# Reading a nanobody interface, side chain by side chain

Our target is an ATPase with chaperone activity from Betaproteobacteria.

Target sequence: MSESQSMPVPGSFLALYEHARHGPRVPMREIIERHEFCEDLAGMMREPARALLHEMGITESDVLERCHRGLLDPGSGLSRAEADWVVRRLAELLA

Starting nanobody, numbered sequentially along the chain: QVQLQESGGGLVQAGGSLRLSCAASGHTFRIISMGWFRQAPGKEREFVGAIWWRSGSTSYADSVKDRFTISRDNAKNTVYLEMNNLKPEDTAVYYCAARFSFIDSVDSPSAYAYWGQGTQVTVSS

The two are predicted to dock like this:
């Protein structure tokens, strides 16, 4: 019987929870939920980021920096580690 | 597409209160956050505060912190700006704006794709 209907959590995302190993353990279910949230977020940002790349004088590096600033706003619901991961994932989606 | 309409502006004496409303229509389920901005004559548009659509978390400019409150009514797709202890310096046209992506910081006008036409608030001394 197969249980592989959900997307596996990549090692890059699992690595974000290295600090949690020194405190209360974060349940794998929570890690899966956070990964799905971050992956969906990167996906939603793809088209707005592409639209900016069509503007004169704007590089991918500039676009990714502006995305990083927005993701770091306290109300965005992301830790800094998660925001960094989303930007790296967005860069992969833009390539 | 989203359309935004501010209301509730007017003339009030210093120390008074006003509540502004911003009614959103159209594809409102895609909104990430709503912002309030203001512009006095001869000045740049200034961030007042924002509310994240899903979480209800808020952020405010230092100049209005503790005096202004942003809230929303999910059923009406409406955001409110409650302004208390108003000062002559708060006189401006107040705009609501809708943000659809996390590109740029929430306090930057460039983060916002759609804007209302504004409502005038005048605080007399």
């Amino acid at each position: 019987m197969s249980e592989s209907q959900s997307m596996p959590v990549p090692g890059s995302f699992l690595a974000l929870y290295e600090h949690a190993r020194h405190g209360p353990r974060v349940p794998m279910r929570e890690i899966i939920e956070r990964h799905e949230f971050c992956e969906d977020l990167a996906g939603m940002m793809r088209e707005p980021a592409r639209a900016l790349l069509h503007e004169m004088g704007i590089t991918e590096s500039d676009v990714l920096e502006r995305c990083h600033r927005g993701l770091l706003d306290p109300g965005s619901g992301l830790s800094r580690a998660e925001a960094d991961w989303v930007v790296r994932r967005l860069a992969e989606l833009l390539a | 597409q989203v359309q935004l309409q501010e209301s509730g502006g007017g003339l009030v004496q210093a120390g008074g209160s006003l509540r502004l409303s911003c009614a959103a229509s159209g594809h409102t389920f895609r909104i990430i956050s709503m912002g309030w901005f203001r512009q006095a004559p001869g000045k740049e548009r200034e961030f007042v505060g924002a509310i994240w659509w899903r979480s209800g978390s808020t952020s405010y400019a230092d100049s209005v912190k503790d005096r202004f409150t942003i809230s929303r009514d999910n059923a009406k797709n409406t955001v409110y700006l409650e302004m208390n202890n108003l000062k002559p310096e708060d006189t401006a046209v107040y705009y609501c704006a809708a943000r659809f992506s996390f590109i740029d910081s929430v306090d930057s006008p460039s983060a916002y794709a759609y804007w209302g036409q504004g409502t005038q608030v005048t605080v007399s001394s």

Every structure and outcome here is a model's prediction, untested by experiment.

## CDR2 and the hydrophobic stretch of CDR3

We begin with two nanobody substitutions, W52→P in CDR2 and S101→L in CDR3. This candidate scores far below the starting design. W52 lies against the target loop at D73, G75 and S76, whereas proline makes no lasting contact. Leucine meets target P48 as serine does, but the binder shifts and its I103 leaves P48. Either substitution could be responsible.

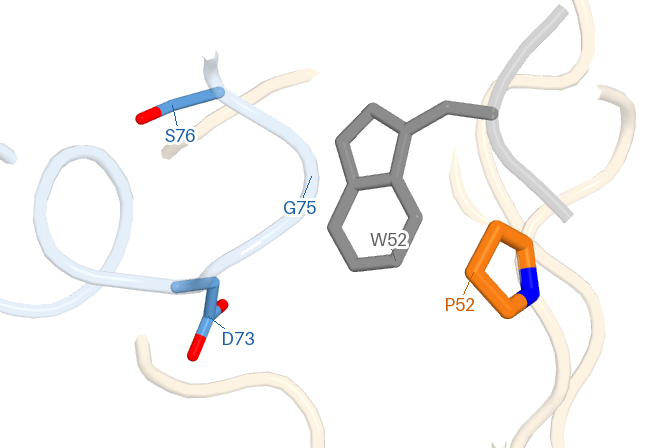
W52→P beside target D73, G75 and S76, with the old side chain gray, the new one orange and target residues blue. In every panel, a dashed line is a polar contact in that particular model; the discussion ignores those that don't recur across predictions.

Next come S55→Q and S57→M in CDR2, with F102→V in CDR3, and the combination is computed to be strongly unfavorable. Both serines only graze target G75. Their replacements reach target F37, and glutamine hydrogen-bonds to target D40. But F102 nestles among target L41, M45, G70, L71 and S76, while valine, in a shifted pose, meets just M45 and P48. The new CDR2 contacts apparently cannot replace that packing.

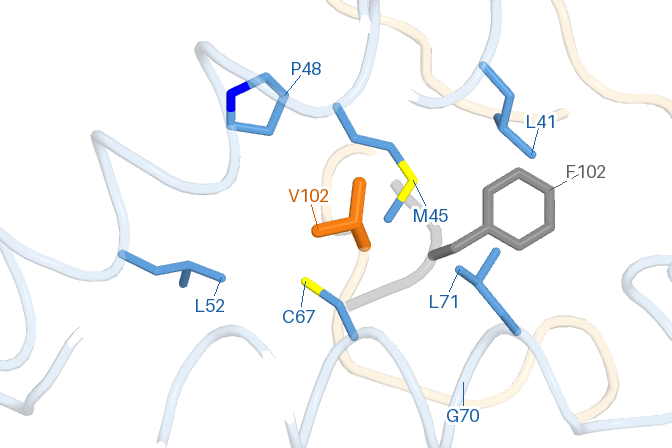
F102→V among target residues including L41, M45, P48 and L71.

What about I103→S with V106→S, both in CDR3? The candidate scores far below the start. I103 normally rests against target P48, L52 and C67, while V106 leans on target D73 and hydrogen-bonds to it through the backbone. With the serines, the model cannot place the binder reliably, plausibly because too much nonpolar surface is gone.

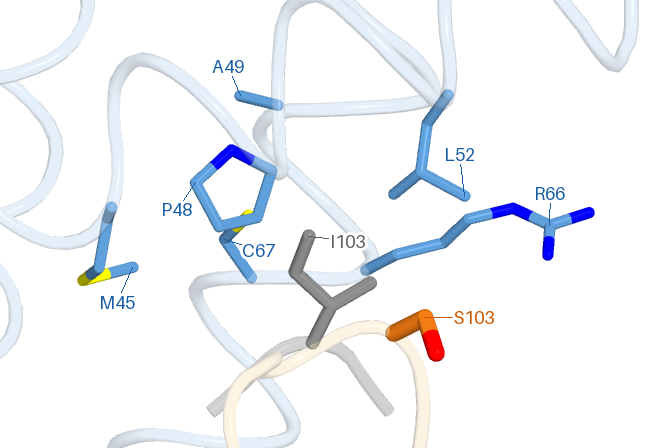
I103→S near target P48, L52 and C67.

Now take W52→F with S101→T. This pair scores above the start and becomes the current lead, so both substitutions carry forward. The smaller ring keeps target G75 but gives up D73 and S76, and threonine adds a methyl group while staying against target P48. The contacts offer no clear explanation for the gain.

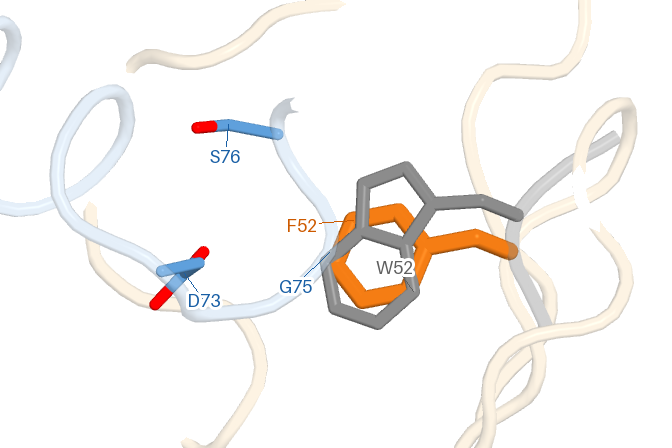
W52→F beside target D73, G75 and S76.

## Around binder positions 102 and 103

On that background, M34→V in CDR1 and F102→Y score about level with the current lead, which stays. Neither side chain at binder position 34 steadily engages the target. Tyrosine meets the same target residues as phenylalanine, suggesting that this site tolerates a hydroxyl when the ring remains.

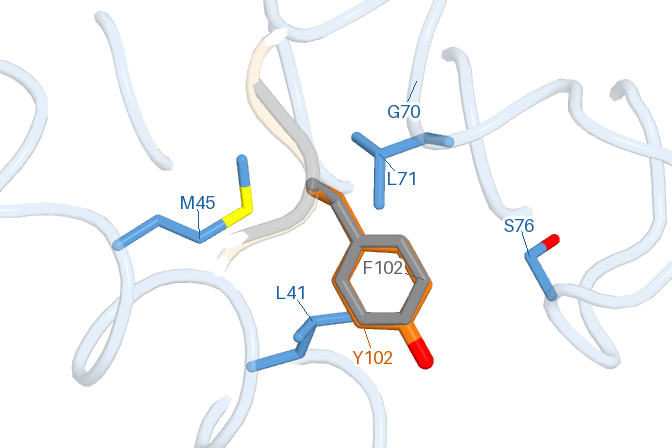
F102→Y among target L41, M45, G70, L71 and S76.

Pairing F102→D with S110→P in CDR3 is computed to be highly unfavorable. Aspartate keeps target M45 and L71 and hydrogen-bonds to S76, but loses L41 and G70. Burying a charge among hydrophobic side chains probably costs more than that bond repays. Proline also drops serine's faint contact with target R66 and may constrain the loop.

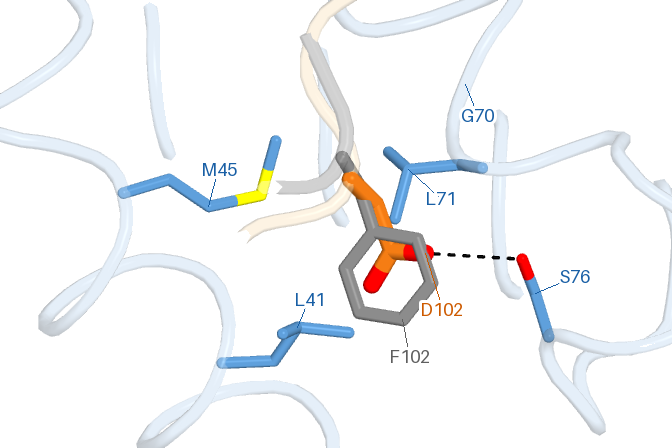
F102→D with target L41, M45, G70, L71 and S76.

The next candidate carries I103→V and S105→Y in CDR3, and it scores far below the current lead. Valine, a carbon shorter, retains target L52 and C67 and gains a backbone hydrogen bond with C67, but no longer reaches P48. Tyrosine, like serine, only skims target R69 and G70. Lost reach, unhelpful bulk or both may be the cause.

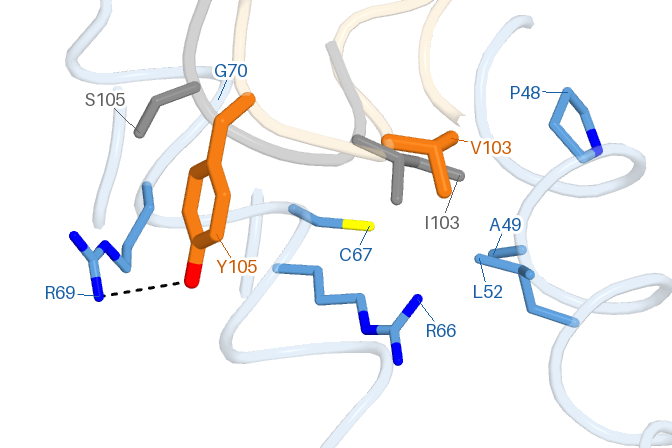
I103→V and S105→Y near target P48, L52, C67, R69 and G70.

## The target's charged residues and neighboring loop

Consider R99→Y and T101→V, both in CDR3. Together they are computed to be strongly unfavorable. In the current lead, R99 forms a salt bridge with target D73, and T101 sits against target P48. Tyrosine lacks the positive charge, and valine lacks threonine's hydroxyl. The missing charge is a reasonable suspect, though this candidate's placement is too uncertain to inspect.

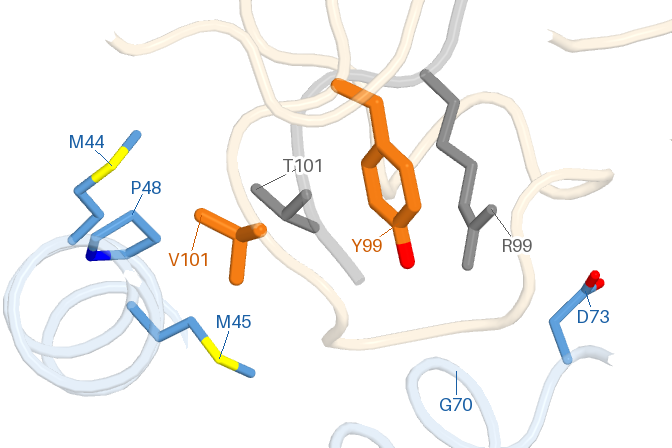
R99→Y and T101→V near target M45, P48 and D73.

With F52→Y and, in CDR3, D104→S, the design scores far below the current lead. F52 touches target G75, while D104 holds target R66 through packing, a backbone hydrogen bond and a salt bridge. No dependable arrangement emerges for this candidate. Neutral serine cannot preserve the charge pair, although the added hydroxyl at binder position 52 may matter too.

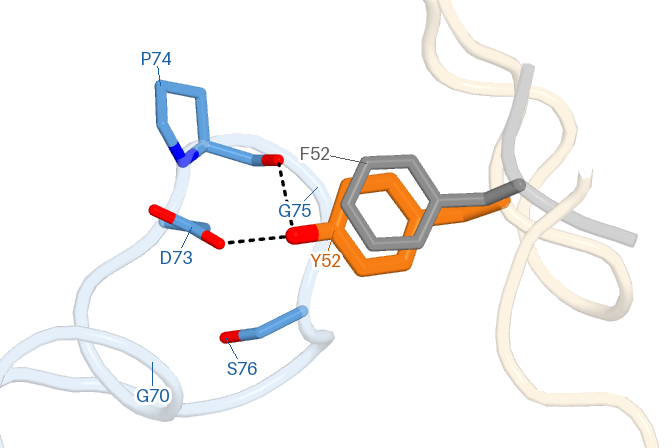
F52→Y beside target D73, P74, G75 and S76.

Here we have F102→V, S105→Y and S110→T, a set computed to be very unfavorable. The original serines only brush the target, S105 around R69, G70 and D73, and S110 at R66. The model settles on no clear binding position, so blaming the loss of F102's broad hydrophobic contact remains an inference.

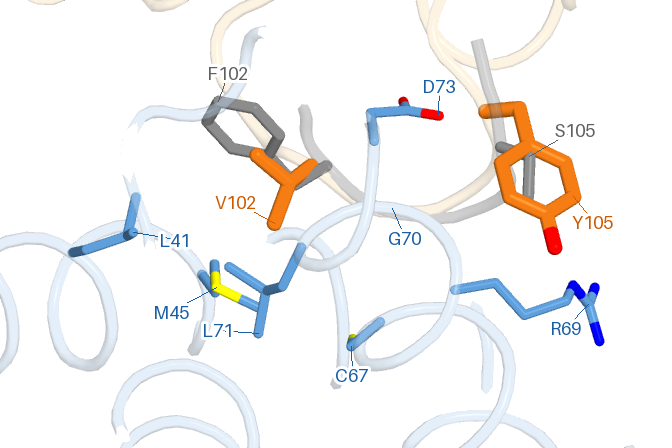
F102→V and S105→Y near target L41, M45, R69 and L71.

Returning to tryptophan with F52→W, alongside V106→P, gives a candidate that scores far below the current lead. Tryptophan regains target D73 and S76 and hydrogen-bonds to the backbone of G75. Proline still touches target D73, but it has no amide hydrogen, and valine's backbone bond disappears. That loss, or a stiffer loop, may outweigh the added contacts.

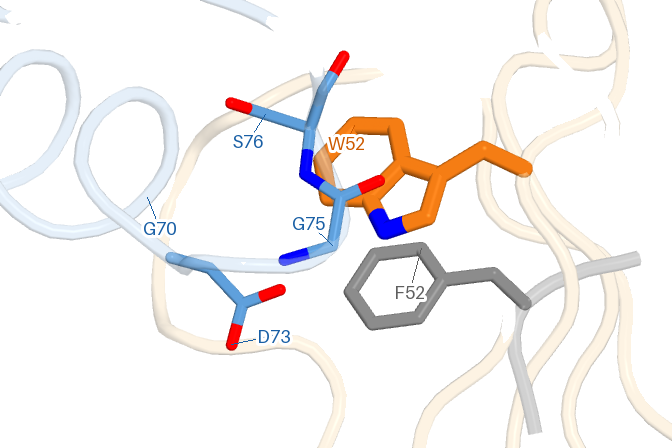
F52→W beside target G70, D73, G75 and S76.

## The binder's aromatic rings and their neighbors

Combining F102→S with S105→Y is computed to be strongly unfavorable. A small polar group replaces the ring that rests on target L41, M45 and L71, and a ring appears where serine hardly meets the target. The resulting complex is uncertain. An aromatic at binder position 105 seems unable to stand in for one at 102.

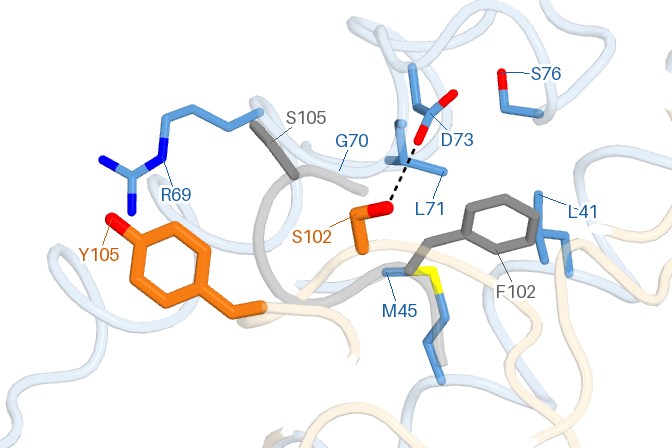
F102→S and S105→Y near target L41, M45, R69, L71 and S76.

How do F52→S and F102→L fare? They score below the current lead. Serine trades ring packing for a hydrogen bond to the backbone of target G75. Leucine preserves target L41, M45, G70 and L71, losing only S76. Its hydrophobic bulk may explain why this setback is milder than those involving valine, serine or aspartate at 102.

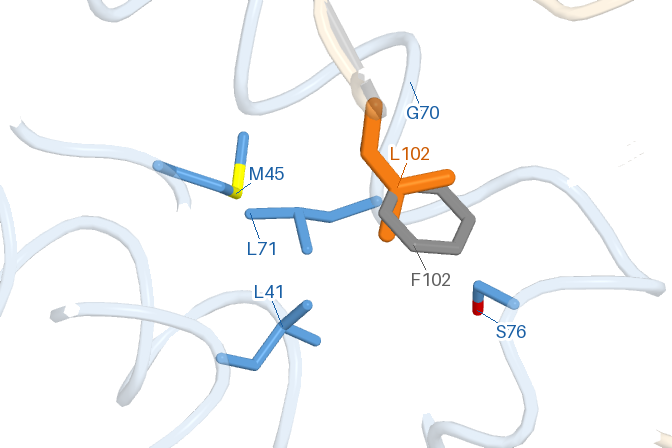
F102→L among target L41, M45, G70, L71 and S76.

Moving along CDR3, D104→Y and S105→Q score far below the current lead. Neither newcomer offers target R66 a negative charge, and both are larger than the residues they replace. The binder cannot be positioned with any assurance, but a lost salt bridge would fit this result and the earlier one with D104→S.

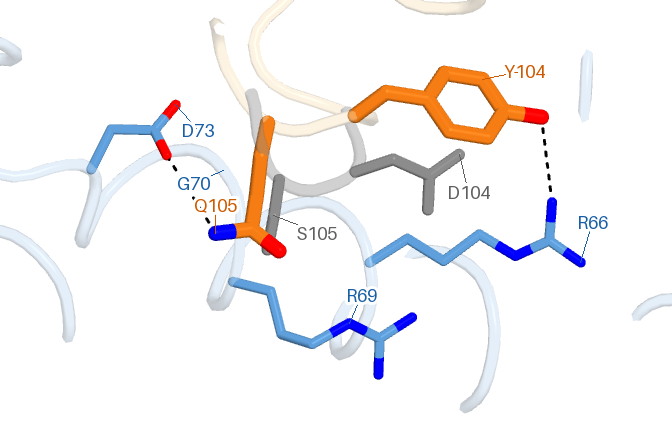
D104→Y and S105→Q near target R66, R69, G70 and D73.

Now we have W53→S and S57→T in CDR2, with F100→L in CDR3. The set is computed to be favorable, and all three carry forward in the current lead. Binder positions 53 and 100 have no stable target contact before or after, while T57 gains one with target G75. Elsewhere, binder F52 reaches target S76, binder R54 meets target F37, and binder D104 adds a salt bridge to target R69. Removing bulky rings may let the loops settle differently, but no substitution can take the credit alone.

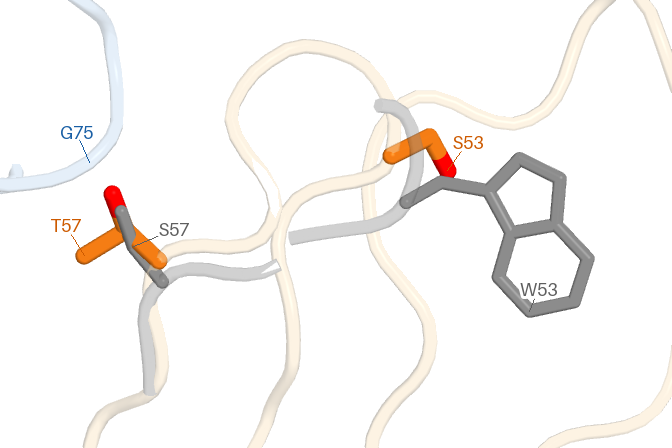
S57→T and W53→S shown with target G75.

## The charge pairs and CDR2

From there, R54→K in CDR2 with D104→Y and S105→N scores far below the current lead. R54 rests on target F37, near the like charge of target R34, and lysine remains positive. S105 contributes little contact, but D104 now bridges target R66 and R69. Losing that acid is a likely cause, though the model yields no trustworthy complex.

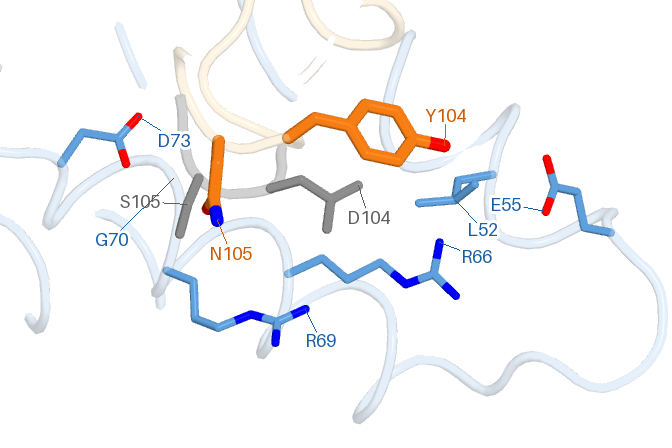
D104→Y and S105→N near target R66, R69, G70 and D73.

The candidate with F52→Y and D104→G is computed to be highly unfavorable. In the current lead, F52 spans target D73, G75 and S76, whereas tyrosine rests on G75 and hydrogen-bonds to D73. Glycine retains the backbone bond with target R66 but loses the packing and salt bridges. That suggests the backbone bond alone is insufficient, although tyrosine may share the blame.

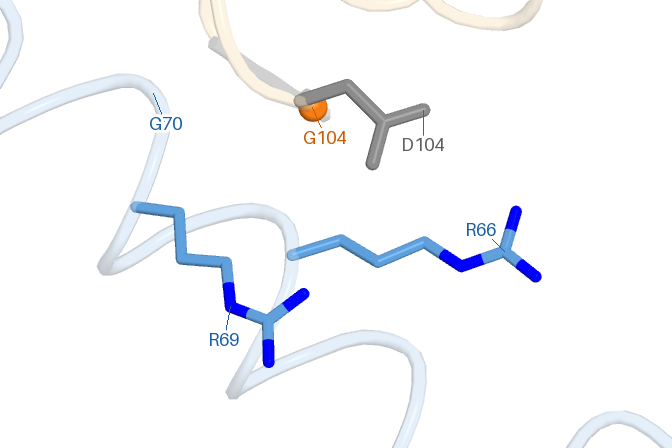
D104→G beside target R66, R69 and G70.

With F52→N and R99→N, the design scores far below the current lead. Asparagine supplies neither a ring to lay against the target loop nor a positive charge for target D73. The binder's placement is unresolved, perhaps because both substitutions remove support from the same loop.

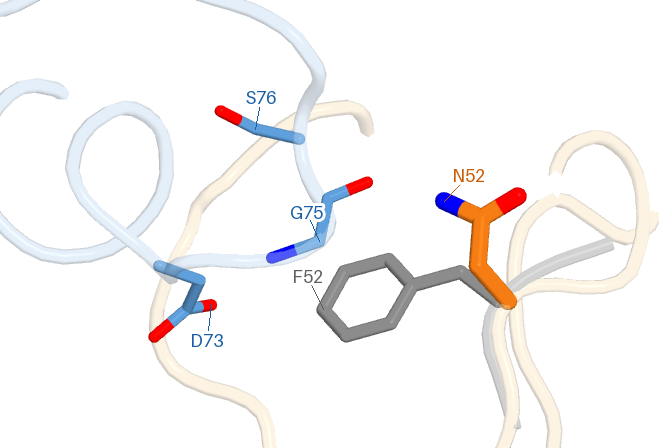
F52→N, laid onto the earlier design's pose, beside target D73, G75 and S76.

## The whole interface

The best design overall carries W52→F, W53→S, S57→T, F100→L and S101→T, and it scores above the start with a confidently modelled interface.

Its sequence: QVQLQESGGGLVQAGGSLRLSCAASGHTFRIISMGWFRQAPGKEREFVGAIFSRSGTTSYADSVKDRFTISRDNAKNTVYLEMNNLKPEDTAVYYCAARLTFIDSVDSPSAYAYWGQGTQVTVSS

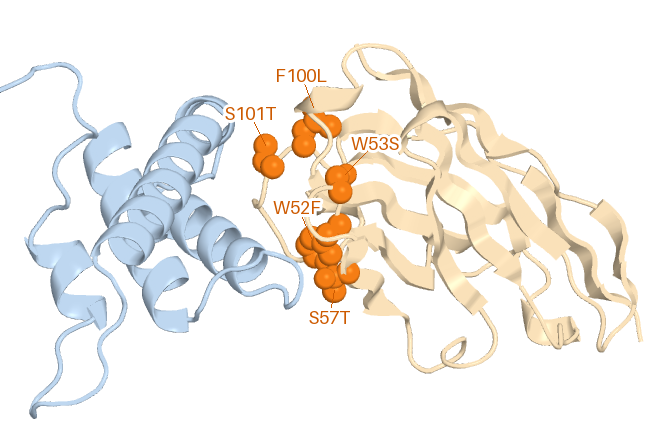
The final complex, with the target pale blue, the binder pale orange and side chains that differ from the start as orange spheres.

So what does this target want? The predictions favor a hydrophobic center in the binder's CDR3: phenylalanine or tyrosine at 102 against target L41, M45 and L71, and isoleucine at 103 against target P48, L52 and C67. Around it they favor complementary charges, with binder D104 facing target R66 and R69, and binder R99 facing target D73, which also accepts a backbone hydrogen bond from binder V106.

At the edges, the preferred combination puts binder F52 and T57 on the target loop around G75 and binder T101 against target P48, with smaller side chains at binder positions 53 and 100.

The predictions argue against small or charged residues at 102, shortening 103, neutralizing 99 or 104, and proline at 52 or 106. Larger side chains at 105 appear only in unfavorable candidates. Because substitutions always come in groups here, each preference is an inference, but the pattern is consistent: new contacts at the edge do not rescue a candidate that gives up the hydrophobic center or its neighboring charge pairs.